# A nanobody against Shewanella diguanylate cyclase, change by change

The target is a diguanylate cyclase from Shewanella.

Target sequence: MFDIDNFKSINDRYGHHIGDLAIKAASKRTRRWLKKHDLVGRIGGEEFLIVLENTSKKEAYNIADRIRHGIETQVFQFDDVTVEFTISLGVAALNEHTTSLLGLMKQADDALYRAKFSGKNKVCLAA

Starting nanobody, numbered sequentially along the chain: QVQLVESGGGLVQAGASLRLSCAASGSGASGGVSQMGWYRQAPGKQRELVAAIITIFGLKNYADSVKGRFTISRDRAKNMVYLQMNSLKPEDTAVYYCNFQALRRGKIYESWGQGTQVTVSS

Predicted complex (target, then binder):
Amino acid sequence: MFDIDNFKSINDRYGHHIGDLAIKAASKRTRRWLKKHDLVGRIGGEEFLIVLENTSKKEAYNIADRIRHGIETQVFQFDDVTVEFTISLGVAALNEHTTSLLGLMKQADDALYRAKFSGKNKVCLAA
Amino acid sequence: QVQLVESGGGLVQAGASLRLSCAASGSGASGGVSQMGWYRQAPGKQRELVAAIITIFGLKNYADSVKGRFTISRDRAKNMVYLQMNSLKPEDTAVYYCNFQALRRGKIYESWGQGTQVTVSS
């Protein structure tokens, strides 16, 4: 799971049109790091879910950190406006204690919360 | 609160088909990540997952015992989920429960239907 950092500030400063373009850019940039069968989808206003198949917890962390870094270092051009932003990510992987797919998503959401409240622009792993 | 209404249970012979329906209504039935599905409980056995569908991506999960025979589907406009049960066997006899789960602000909210009896005779 990931969330666009300070998204309200983007909307407040540049308007909702630029905010919508930032959402699209985040999704597009995320897909560049994903395999053909991997999934990315919007689940809220500025919140996204990524599903990686046949991927270890360590591999998922590395992919998440590449996505985070790729967005951090990109300067976005929207209608002659230059916008920079970051994302925070929470990562969970299946283990012997995972009983449901929704429970796995909750673990990722909890990790995303920690990333956001420990400084943003980072990846946190589920416990 | 989400309210779940099941229908379509009954008594059939082995090899027959049934279609179960579940309507979800009430506040909280939309938005975010949610799951709808079917669990079953035979007499003297634990309740087990039969099939589930997650709203995002339409991801489906089936118990091994029903793969290839049962199909879960969803009507998003009506907040309905369906279980098409083909090639029914006596071991499919159970009470079938509709289940709804939603992930909201780090919490899982869960609702259950009343259950509908499915009986498969040989």
């Amino acid at each position: 799971m990931f969330d666009i950092d300070n998204f309200k500030s983007i909307n407040d400063r540049y308007g909702h049109h630029i905010g919508d373009l930032a959402i699209k850019a985040a999704s597009k940039r995320t897909r560049r790091w994903l395999k053909k069968h991997d999934l990315v989808g919007r689940i809220g206003g500025e919140e996204f879910l990524i599903v990686l198949e046949n991927t270890s917890k360590k591999e998922a962390y590395n992919i998440a950190d590449r996505i985070r870094h790729g967005i951090e270092t990109q300067v976005f051009q929207f209608d002659d406006v230059t916008v920079e932003f970051t994302i925070s990510l929470g990562v969970a992987a299946l283990n012997e204690h995972t009983t449901s797919l929704l429970g796995l998503m909750k673990q990722a959401d909890d990790a995303l919360y920690r990333a956001k409240f420990s400084g943003k622009n980072k990846v946190c792993l589920a416990a | 609160q989400v309210q779940l209404v099941e229908s379509g249970g009954g008594l059939v012979q082995a090899g027959a088909s049934l279609r179960l329906s579940c309507a979800a209504s009430g506040s909280g039935a939309s938005g975010g990540v949610s799951q709808m599905g079917w669990y079953r409980q035979a007499p003297g056995k634990q309740r087990e997952l039969v099939a589930a569908i997650i709203t995002i991506f339409g991801l489906k999960n089936y118990a091994d015992s029903v793969k290839g025979r049962f199909t879960i589907s969803r009507d998003r406009a009506k907040n309905m989920v369906y279980l098409q049960m083909n090639s029914l066997k006596p071991e499919d006899t159970a009470v079938y429960y509709c289940n709804f789960q939603a992930l909201r602000r780090g919490k899982i909210y869960e609702s259950w239907g009343q259950g509908t009896q499915v009986t498969v005779s040989s």

All structures here are computed, and the effect of each change is inferred from a prediction rather than measured.

## 1. T55L

The nanobody's T55 sits in CDR2 and has no consistent contact with the target. Leucine here is predicted to improve binding, and this design becomes the parent. L55 stays off the target too, while the nanobody's V33 gains target M105 and its I56 loses target L49. The effect is probably indirect, perhaps through the shape of the loop.

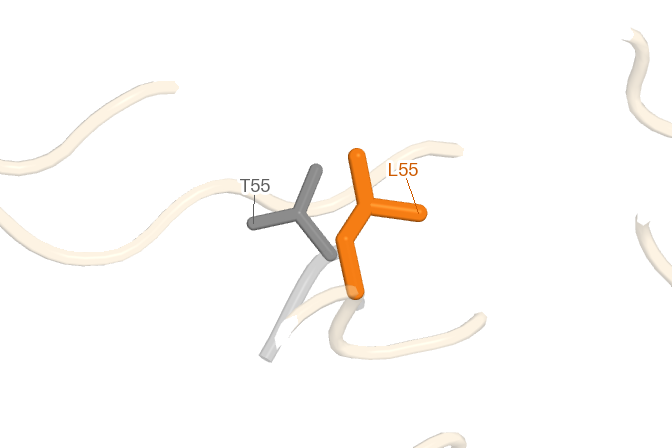
T55L, with no target residue near enough to draw; close-ups show the old side chain in gray, the new in orange and target residues in blue. Dashes in these pictures mark polar contacts in a single prediction; a bond that most other predictions lack is treated as absent in the text.

## 2. Q35I

Q35, in CDR1, only grazes the target's helical residues L101 and L102. With isoleucine, predicted binding is essentially unchanged, so the parent stays. I35 does settle against both leucines, a sensible hydrophobic match, but the closer contact brings no evident gain in this setting.

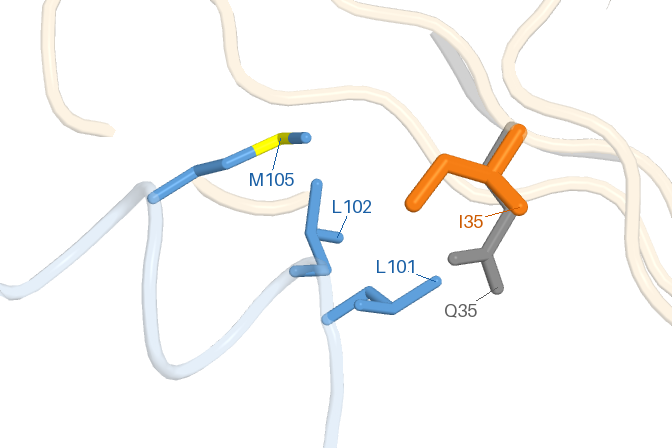
Q35I with target L101, L102 and M105.

## 3. G106P

In CDR3, the backbone of G106 hydrogen-bonds to target K106 and D109. Proline makes little difference to predicted binding and is not kept. The bond to K106 survives and the one to D109 goes, as might be expected of a residue with no backbone NH. Nearby, the nanobody's L103 trades target M105 for D109, and its R105 touches D109 and forms a salt bridge with target E47. Gains and losses may simply cancel.

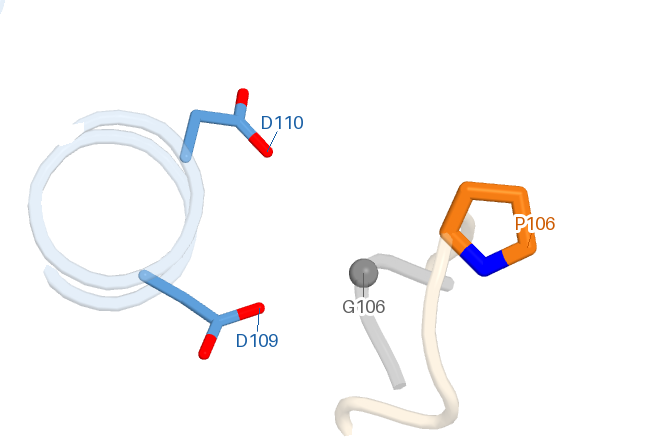
G106P with target D109 and D110.

## 4. G32W and I54N

G32, in CDR1, makes a backbone-to-backbone hydrogen bond with target I43, while I54, in CDR2, rests against target L101 and M105. Together the changes are predicted to impair binding, and both are dropped. The modelled complex is too uncertain to read contacts from. Tryptophan might crowd the backbone pairing, or asparagine might suit the hydrophobic helix face poorly; this design cannot separate the two.

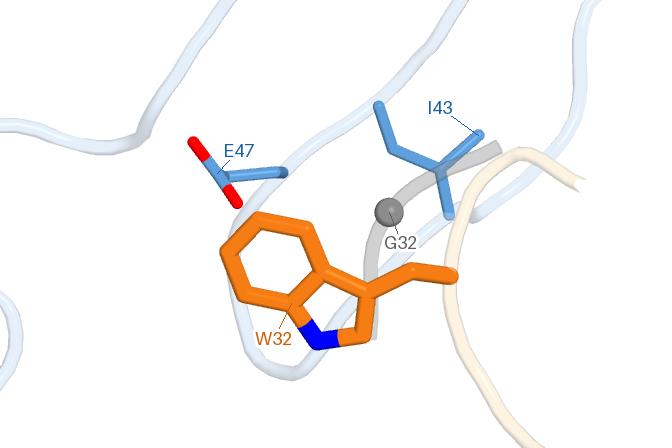
G32W with target I43 and E47.

## 5. F57L and L59M

F57, in CDR2, spreads across the target's strands at L39, V40, G41, L49 and V51. Beside it, L59 touches target L39 and V51. This pair is also predicted to impair binding, leaving the parent in place. L57 reaches only L49, and M59 keeps V51 but exchanges L39 for target L101 and M105. The nanobody's I56 loses G41 as well. Losing the ring's broad coverage is a plausible cause, though methionine may share the blame.

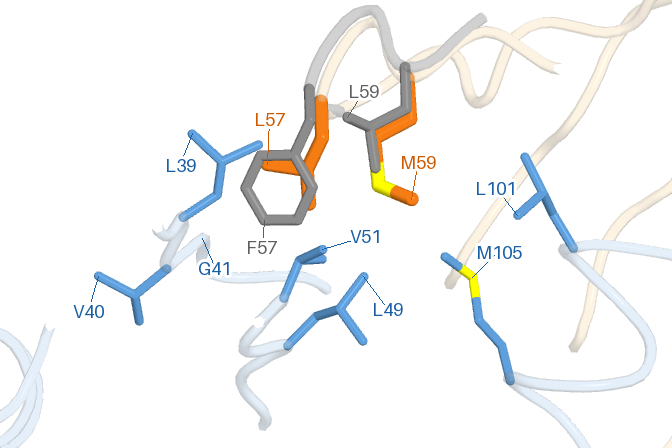
F57L and L59M with target L39, V40, G41, L49, V51, L101 and M105.

## 6. L103F

The nanobody's L103, in CDR3, lies against target M105 and K106. Phenylalanine is predicted to impair binding severely and is discarded. No reliable bound arrangement emerges, so the explanation is tentative: a rigid ring may not fit where leucine sits along the helix.

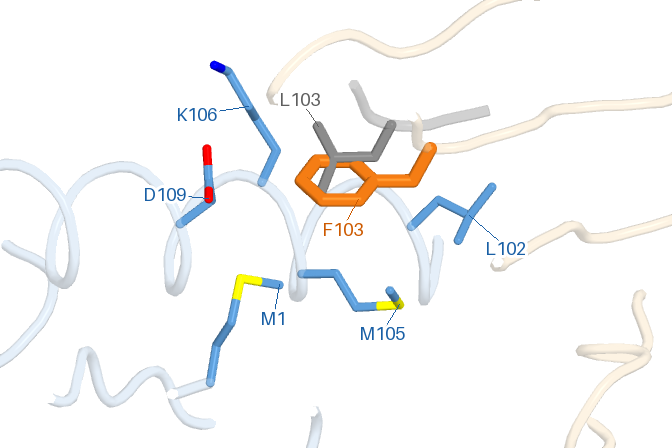
L103F with target M1, L102, M105, K106 and D109.

## 7. S34N

S34, in CDR1, makes no lasting contact with the target. Asparagine is predicted to improve binding greatly, giving a new parent that carries T55L and S34N. N34 does not engage the target either. Its neighbors shift, with Q35 now resting on target L102 and V33 leaving target M105. These small movements do not explain so large an effect, although asparagine may help hold the loop in a useful shape.

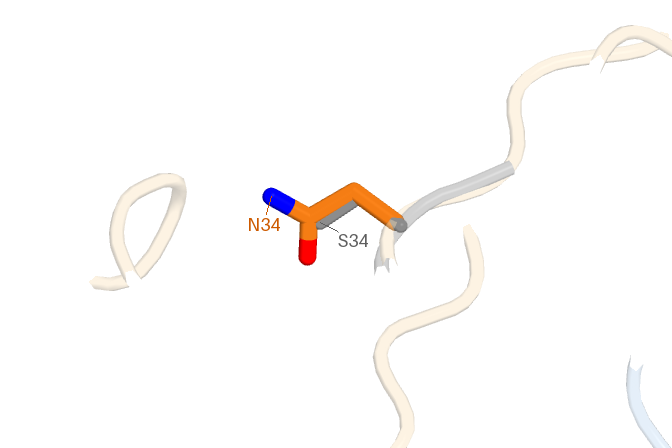
S34N, with no target residue close enough to appear.

## 8. Q35I, I54L and Y109T

In this parent, Q35 touches target L102, and I54 touches target L101, L102 and M105. The nanobody's Y109, in CDR3, has no regular partner on the target. The combination is predicted to improve binding, and all three changes are carried forward.

I35 now meets both target leucines, whereas L54 only brushes target L49, L101 and M105, and T109 remains out of contact. The nanobody's V33 moves from target I43 and L102 to M105, and its L103 from L102 to D109. Isoleucine may take over packing that position 54 gives up, but no single change can be credited, especially as Q35I alone was neutral earlier.

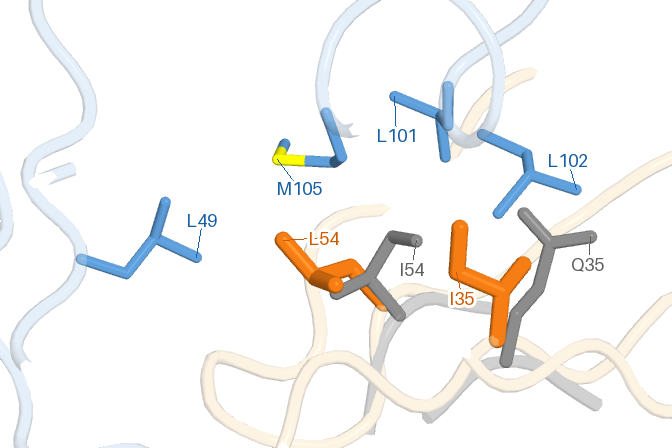
I54L and Q35I with target L49, L101, L102 and M105.

## 9. L59R

The nanobody's L59 covers target L39 and V51. Arginine here is predicted to impair binding sharply, so leucine stays. R59 hardly reaches either residue. The nanobody's N61 also loses target L101 and its L103 loses D109, although V33 and L54 gain contact with target I43 and M105, respectively. A charged side chain probably suits this hydrophobic patch poorly, since it is costly to strip of water.

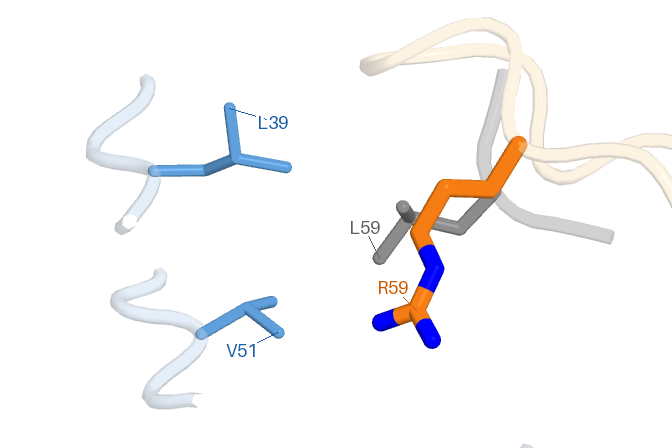
L59R with target L39 and V51.

## 10. G32S, V33G and I56L

G32 pairs its backbone with that of target I43, V33 leans on target M105, and I56 sits over target G41. The three changes are predicted to impair binding heavily, and none is retained. S32 bonds to the backbone of target R42 instead, G33 only skims I43 and M105, and L56 still meets G41. Elsewhere, the nanobody's L54 gains M105 and its I108 loses target K106. The lost backbone pairing and missing valine side chain are both plausible causes, but neither is tested alone.

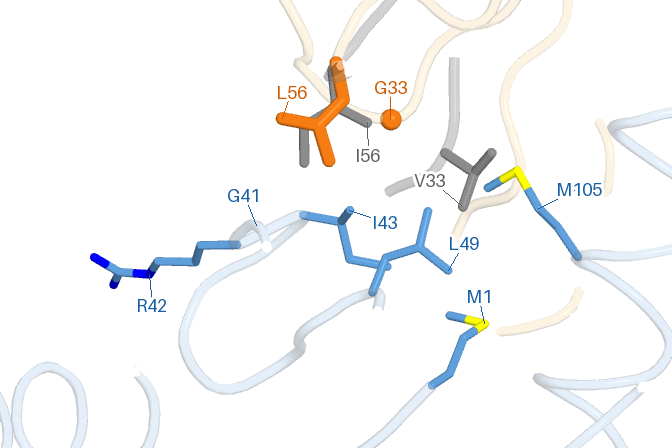
I56L and V33G with target M1, G41, R42, I43, L49 and M105.

## 11. I35V

The nanobody's I35 bridges target L101 and L102. Shortening it to valine is predicted to impair binding, and the parent stands. V35 loses L101 and scarcely reaches L102. The nanobody's V33 and L103 move onto L102, with L103 leaving target D109. Valine, one carbon smaller, appears too short to span the two leucines.

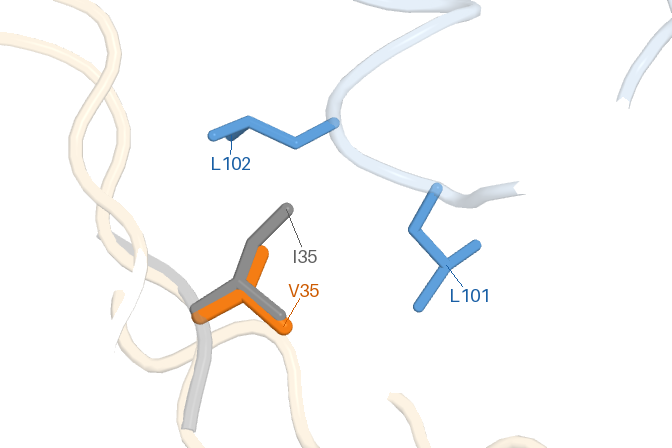
I35V with target L101 and L102.

## 12. I35L

Starting again from I35 and its contacts with target L101 and L102, this design substitutes leucine, the same size but differently branched. It too is predicted to impair binding and is set aside. L35 touches only L102. The nanobody's N61 loses L101 and its L103 loses target D109, despite added contacts from V33 and L54. Together with valine, this suggests that in this parent both length and branching matter at position 35.

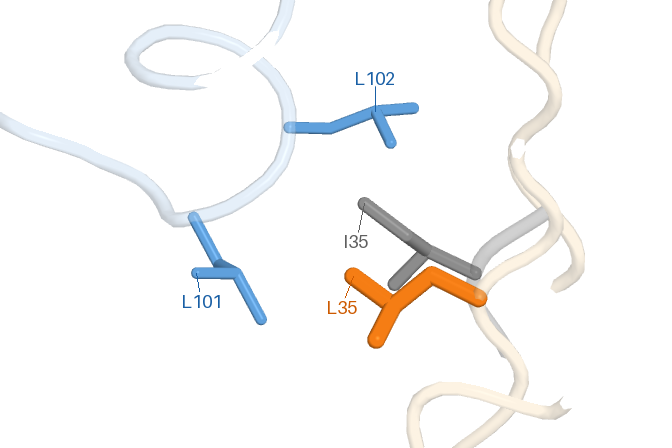
I35L with target L101 and L102.

## 13. A52M

A52, in CDR2, makes only glancing contact with target L101. Methionine is predicted to impair binding, so alanine remains. M52 does press against L101, and the nanobody's L54 gains target M105, but its N61 loses L101. The longer side chain may displace an existing contact, so extra hydrophobic bulk need not be a net gain.

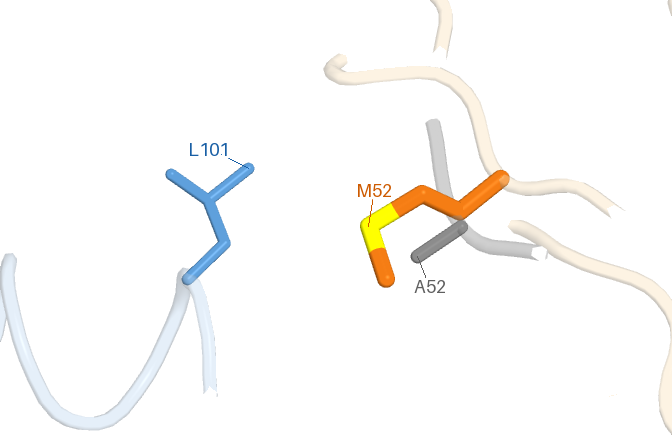
A52M with target L101.

## 14. L59A and G106R

L59 rests on target L39 and V51, and the backbone of G106 bonds to target K106 and D109. The paired changes are predicted to impair binding and are not adopted. A59 leaves the strand patch and just grazes target L101. R106 keeps the D109 bond, forms a salt bridge with target D110 and lies against target Y113, but brings its positive charge close to K106. Lost packing, charge repulsion or both could outweigh the new contacts.

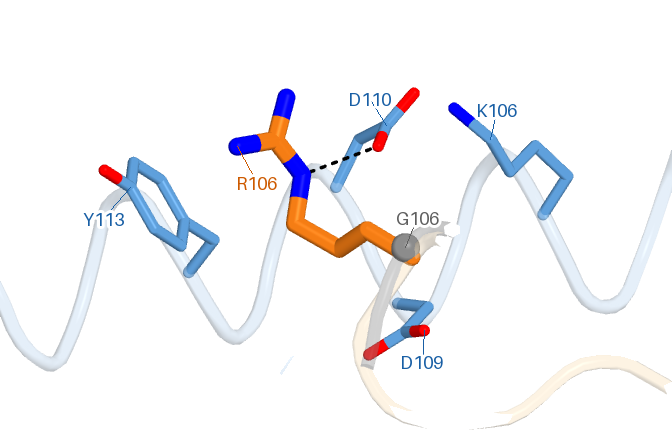
G106R with target K106, D109, D110 and Y113.

## 15. G31P and A102R

G31, in CDR1, lightly touches target I43, and the nanobody's A102, in CDR3, has no stable contact with the target. These changes are predicted to improve binding, and both are kept. P31 brushes target I43 and G44, while R102 remains without a partner. The clearest gains lie elsewhere: the nanobody's R104 forms a salt bridge with target E47, and its R105 with both E46 and E47. Proline may stiffen CDR1, or arginine may reorient CDR3 toward these glutamates; their contributions cannot be separated.

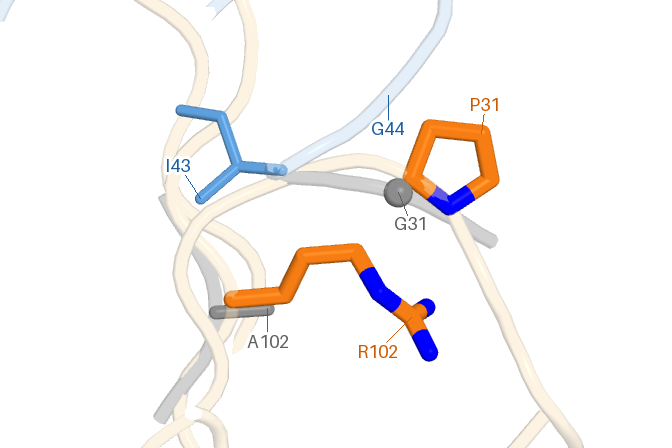
G31P and A102R with target I43 and G44.

## What this target wants from a binder

Design 15 is the best overall, carrying G31P, S34N, Q35I, I54L, T55L, A102R and Y109T. Its modelled interface is confident, and it is predicted to bind far better than the starting nanobody.

Final sequence: QVQLVESGGGLVQAGASLRLSCAASGSGASPGVNIMGWYRQAPGKQRELVAAILLIFGLKNYADSVKGRFTISRDRAKNMVYLQMNSLKPEDTAVYYCNFQRLRRGKITESWGQGTQVTVSS

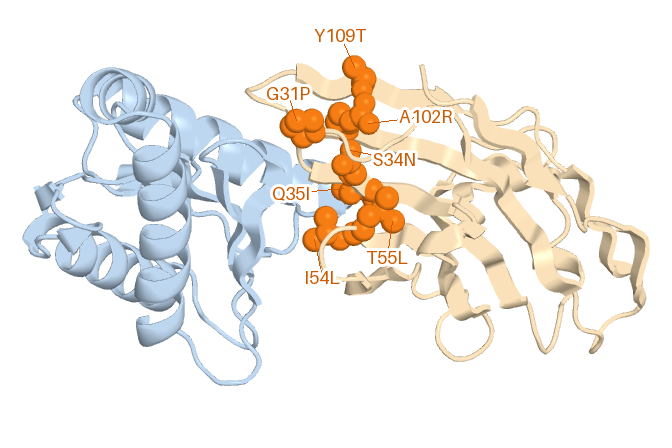
The final complex, with the target in pale blue, the nanobody in pale orange and side chains that differ from the start as orange spheres.

The predictions favor hydrophobic cover for the target's strands. The nanobody's aromatic F57 spans L39, V40, G41, L49 and V51, with L59 over L39 and V51 and I56 over G41 and I43. On the target's helix, they favor closely fitted aliphatic side chains: I35 against L101 and L102, V33 against M105, and L103 and I108 around K106. The nanobody's N61 and Q101 add contacts with target L101 and L102, respectively.

Polar contacts complete the modelled interface. The nanobody's G32 and G106 make backbone hydrogen bonds to target I43 and D109, and its R104 and R105 offer positive charge to the acidic E46 and E47. Residues off the interface matter too, since N34 and L55 each improve predicted binding without steadily touching the target.

The predictions argue against arginine at nanobody position 59, phenylalanine at 103, methionine at 52, and valine or leucine in place of I35. Replacing G32, V33 or F57 also looks risky, though those changes appear only in combinations.